Designing a minibinder against a cytochrome c domain

The target, a cytochrome c domain-containing protein from Alphaproteobacteria, presents greasy helical side chains among charged and polar groups. A binder must cover the former without stranding the latter away from water. All binding effects described here come from computed structures, not laboratory experiments.

Target sequence: MFLSIIILPQVIKADDLFDLGKKIFLEKGNCTTCHTLNDANSYGNVGPNLDEIKPDIARILLAVTNGIGVMPSYEGELSKSEIIAVATYVAQITN

Starting binder, 78 residues: MSDKYMDKIMKALKEMGKAGKPDNKKVAEKMTKFMNKYENGDDPSEAEFKKFLQDLAKLVPPEARRPFQFFLAYLFNN

The binder's first helix lies against the target's L61, L62, K80 and I84, while its second runs past I57, Q92 and L17. Every change is made in the binder.

In the first trial, T32->I is predicted to bind about as well as the starting design. On the second helix, threonine touches the target's L17, and isoleucine also reaches F18 and T88. The wider coverage brings no clear benefit, and the change is dropped.

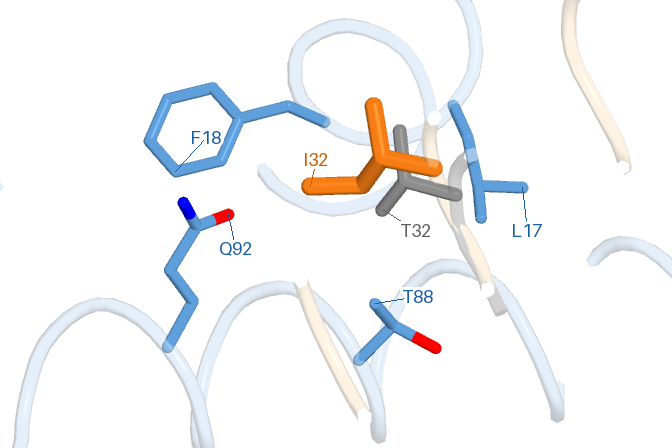
T32->I near target L17, F18 and T88, with the old side chain gray, the new one orange and target residues blue. The close-ups each come from a single predicted structure, whose polar contacts are dashed; the discussion ignores those that don't recur across predictions.

D7->L/A28->Q/E39->M seems to hurt predicted binding. Originally, D7 forms a salt bridge with the target's K80, A28 rests on Q92, and E39 lies near the like-charged D16. Leucine cannot keep that bridge, but the variant has no reliable pose, so blame cannot be assigned.

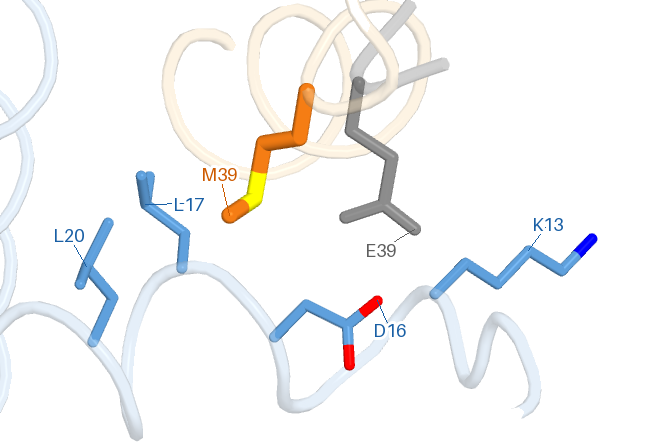
E39->M near target K13, D16 and L17.

For K14->M/N24->Q/M31->Y, we'd expect binding on par with the starting design, which stays. M14 touches the target's L61 and L62, as lysine did. Q24 touches only I57, whereas asparagine met D56 and N95 and hydrogen-bonded to the I57 backbone. Y31 lies against L17 and I84, which methionine only grazed. The whole binder shifts, obscuring the individual effects.

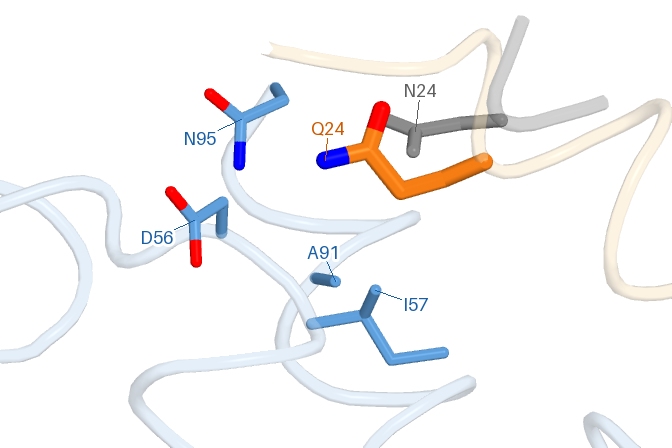
N24->Q near target D56, I57 and N95, with the old binder laid onto the new pose.

Once N24->Q is introduced alone, the predicted interaction strengthens. On the second helix, glutamine keeps asparagine's contacts with the target's D56, N95 and I57 backbone, and adds A91. The binder's nearby K21 gains hydrogen bonds to the target's K54 backbone and N95. An extra methylene may let the amide fit this polar edge more comfortably. This becomes the best design so far.

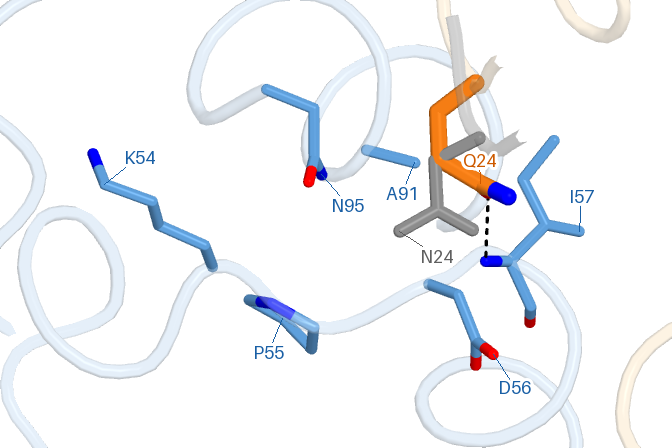
N24->Q among target K54, D56, I57, A91 and N95.

A12->V/Q24->N/V60->A produces much looser predicted binding than the best design so far. Positions 12 and 60 have no lasting target contact, before or after. N24 retains only the target's N95, and the binder's K21 and K25 lose hydrogen bonds. The shorter amide is a suspect, though the other changes could disturb the binder's fold.

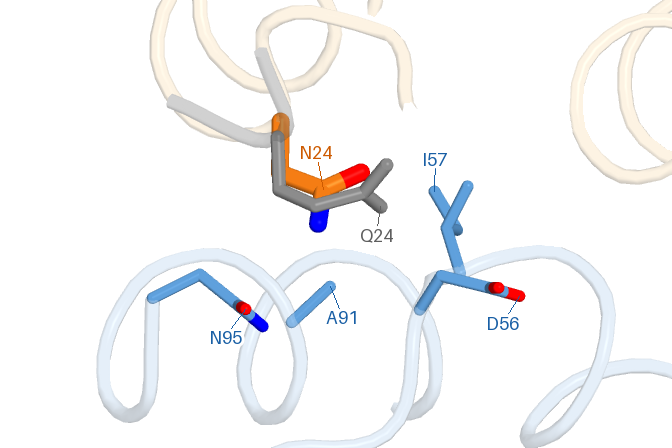
Q24->N near target D56, I57, A91 and N95.

D3->G/M6->F/Q24->Y seems to hurt predicted binding badly. Beforehand, D3 pairs with the target's K80, M6 lies against K80 and S81, and Q24 bonds to the I57 backbone. Glycine can destabilize a helix and aromatic rings need room, but without a trustworthy pose these remain possibilities.

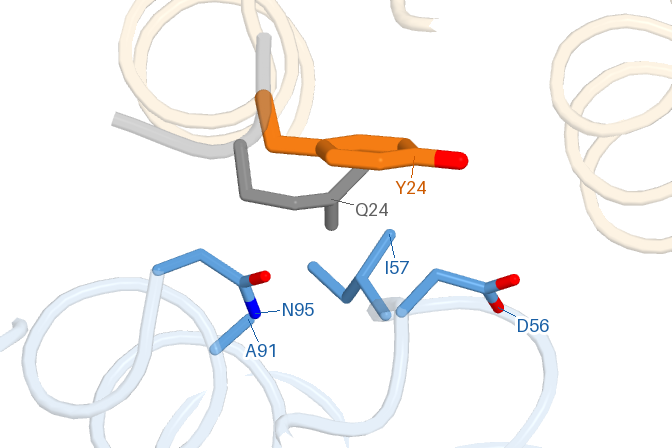
Q24->Y near target D56, I57 and N95.

For K14->L/Q24->N/E46->Q, we'd expect weaker binding than the best design so far. L14 touches the target's L61 as well as L62, and position 46 stays off the interface. N24 keeps the backbone hydrogen bond but gives up A91, while the binder's K21 loses its hold on the target's K54 and D56. Losses at this edge may outweigh any gain elsewhere.

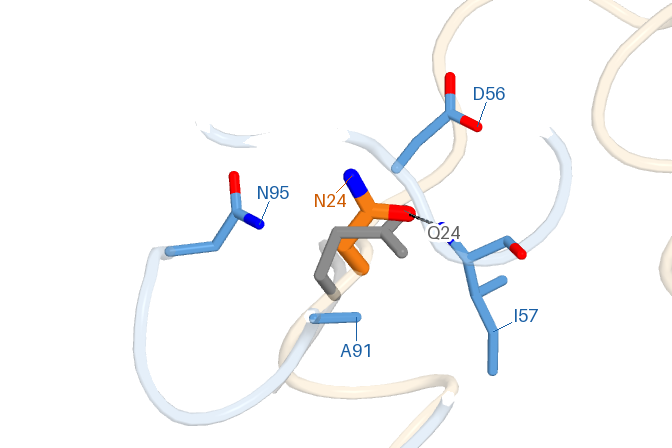
Q24->N beside target D56, I57, A91 and N95.

Once K25->L/T32->V/M35->D is introduced, the predicted interaction weakens sharply, leaving no dependable pose. Leucine lacks the amino group with which K25 can bond to the backbone of the target's Q92 and N95. T32 and M35 both lay against the target's L17, an unwelcoming neighbor for a charged aspartate. Either problem could contribute.

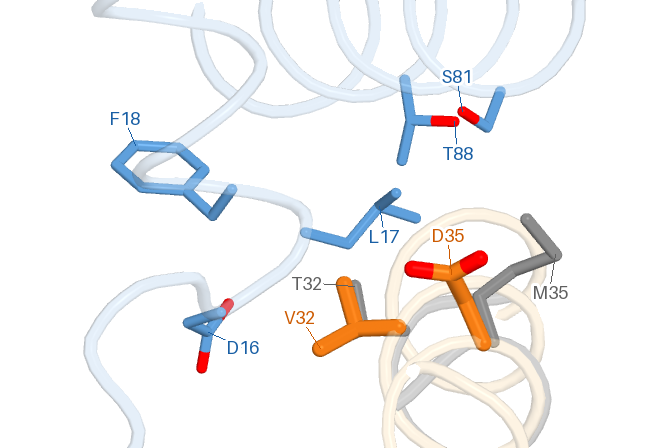
T32->V/M35->D near target L17, F18 and S81, with the variant laid onto the earlier pose.

K21->I/K25->E/M31->A produces far looser predicted binding than the best design so far. Both lysines donated hydrogen bonds around the target's N95, which neither new side chain can do, while M31 only brushed L17, I84 and T88. Losing positive charge near the target's D56 may also matter, but no convincing pose emerges to check this.

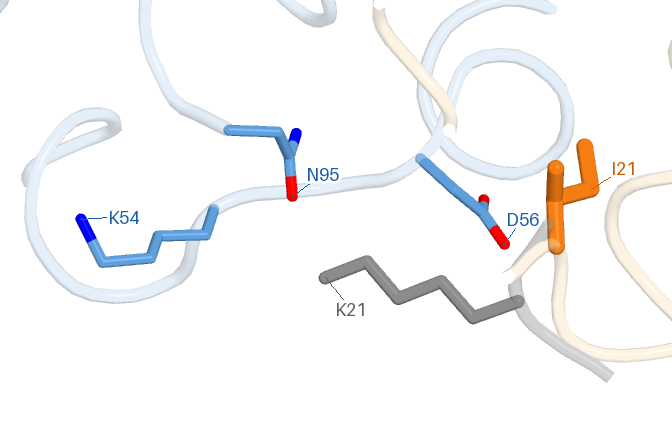
K21->I near target K54, D56 and N95, with the variant laid onto the earlier pose.

K14->L alone seems to help predicted binding. From the first helix, lysine touched just the target's L62, whereas leucine meets A58, L61 and L62. A branched hydrocarbon plausibly suits this nonpolar patch better than a charged chain. The change is carried forward with Q24, and its earlier combination shows how companions can mask a useful change.

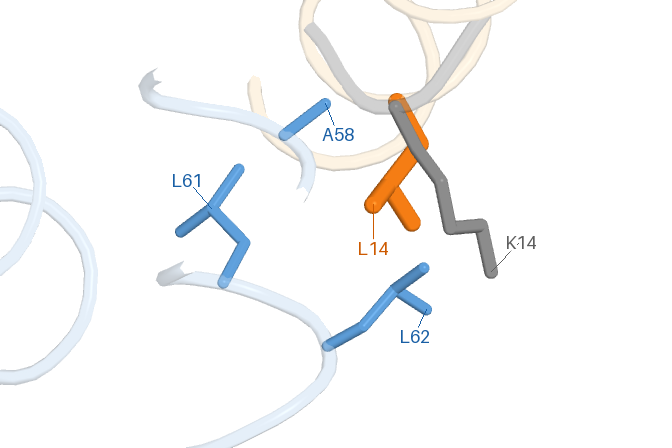
K14->L against target A58, L61 and L62.

For T32->I on this background, we'd expect binding level with the best design so far. Isoleucine again adds the target's F18 and T88 to L17, while the binder's K25 loses its bond to the N95 backbone. Threonine stays.

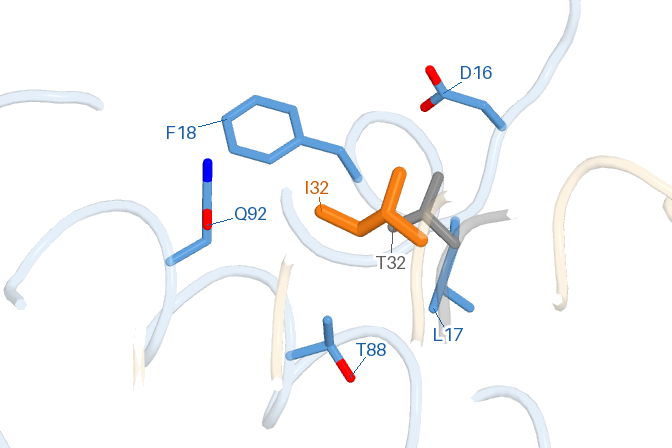
T32->I beside target L17, F18 and T88.

Once M35->L is introduced, the predicted interaction weakens. Both side chains touch the target's L17, and the binder's K25 loses contact with N95. The contacts explain little, although flexible methionine may fit here better than branched leucine.

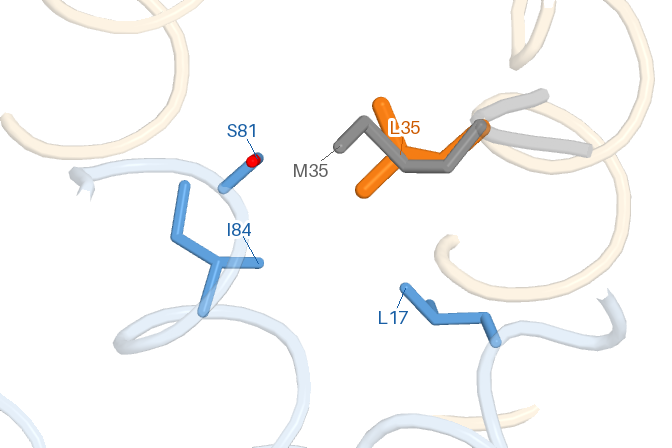
M35->L near target L17, S81 and I84.

M31->T/T32->I/E39->A produces tighter predicted binding than the best design so far. T31 settles on the target's T88, which methionine only skimmed, and I32 covers L17, F18 and T88. A39 sheds glutamate's faint contacts with the target's K13, A14 and D15. Elsewhere, the binder's M10, A28 and M35 gain the target's I83, T88 and I84, respectively. A smaller residue at 31 may let the helix sit closer, and removing a carboxylate may ease repulsion. Since I32 alone made little difference, at least one companion appears necessary. All three are carried forward.

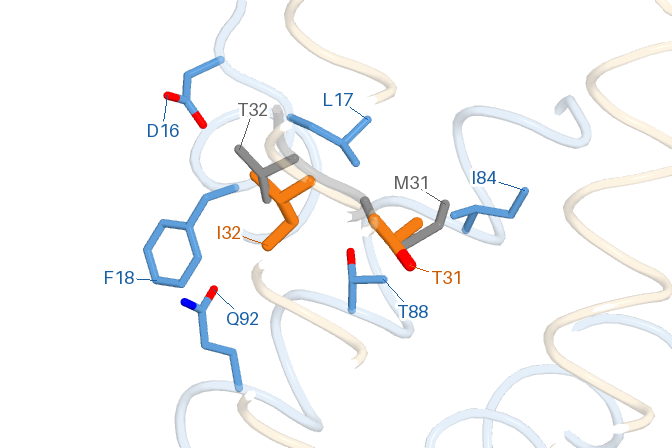
M31->T/T32->I near target L17, F18, I84 and T88.

D3->E seems not to matter for predicted binding. Aspartate on the first helix now has no steady target contact, and the longer glutamate merely grazes the target's K80. D3 is retained.

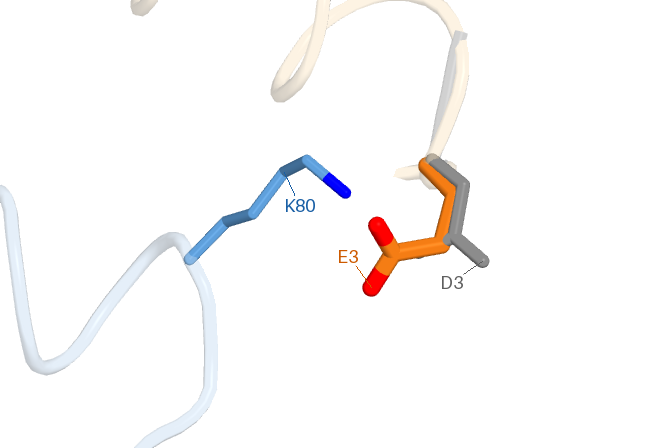
D3->E near target K80.

For A28->Q, we'd expect much weaker binding than the best design so far. Alanine fits against the target's T88 and Q92, while glutamine meets A91 and Q92. The binder's D7 loses its salt bridge, and its L13 and Q24 lose their contacts with the target's I57. Such scattered losses suggest that the larger side chain wedges the partners apart.

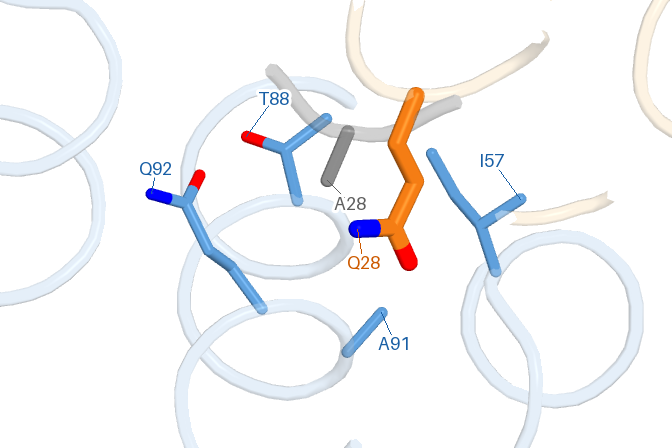
A28->Q among target I57, T88, A91 and Q92.

Once Q24->N is introduced alone, the predicted interaction weakens. Asparagine keeps glutamine's contacts with the target's D56, N95 and I57 backbone. The binder's K25 and E29 gain contacts, while its N36 loses a hydrogen bond to the target's D16. These exchanges do not clearly explain the result, but it agrees with the earlier preference for glutamine.

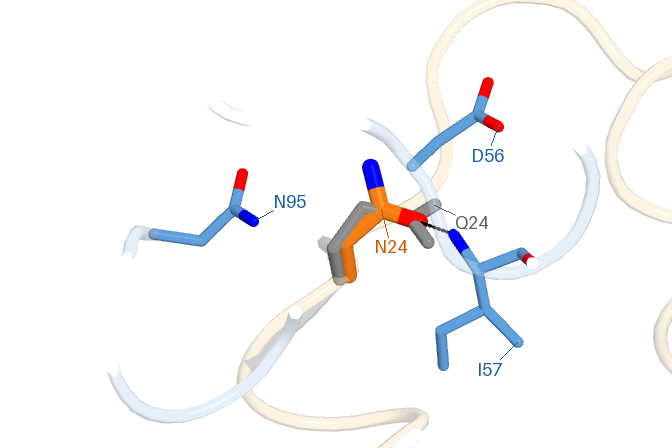
Q24->N next to target D56, I57 and N95.

The best design overall carries K14->L/N24->Q/M31->T/T32->I/E39->A. It has a confidently modelled interface and is predicted to bind far better than the start.

Final sequence: MSDKYMDKIMKALLEMGKAGKPDQKKVAEKTIKFMNKYANGDDPSEAEFKKFLQDLAKLVPPEARRPFQFFLAYLFNN

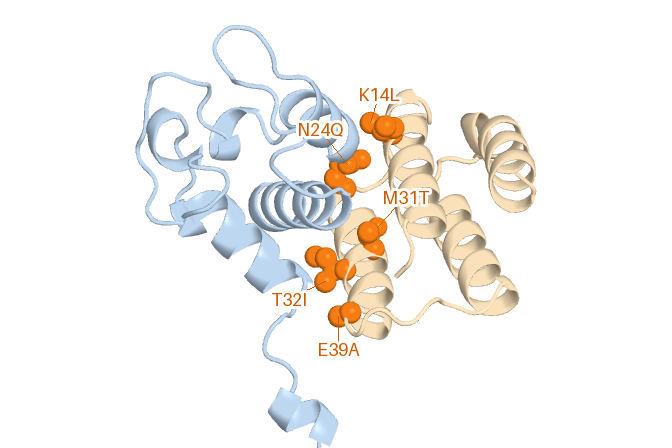
The final complex, with the target pale blue, the binder pale orange and side chains that differ from the start as orange spheres.

The predictions favor nonpolar coverage from the binder's first helix, with M10 and L13 over the target's I57, L61, I83 and I84, and leucine at 14 against L61 and L62. On the second helix, they favor glutamine at 24 beside the target's I57 backbone, small alanine at 28 against T88 and Q92, and methionine at 35 against L17. T31, I32 and A39 are supported only as a group.

The favored design also keeps polar links from the binder's D7, K25 and N36 to the target's K80, Q92 backbone and D16, respectively, though none is tested alone. The predictions argue against asparagine at 24, glutamine's bulk at 28 and leucine at 35, and more tentatively against a charge at 35 or replacing the lysines at 21 and 25.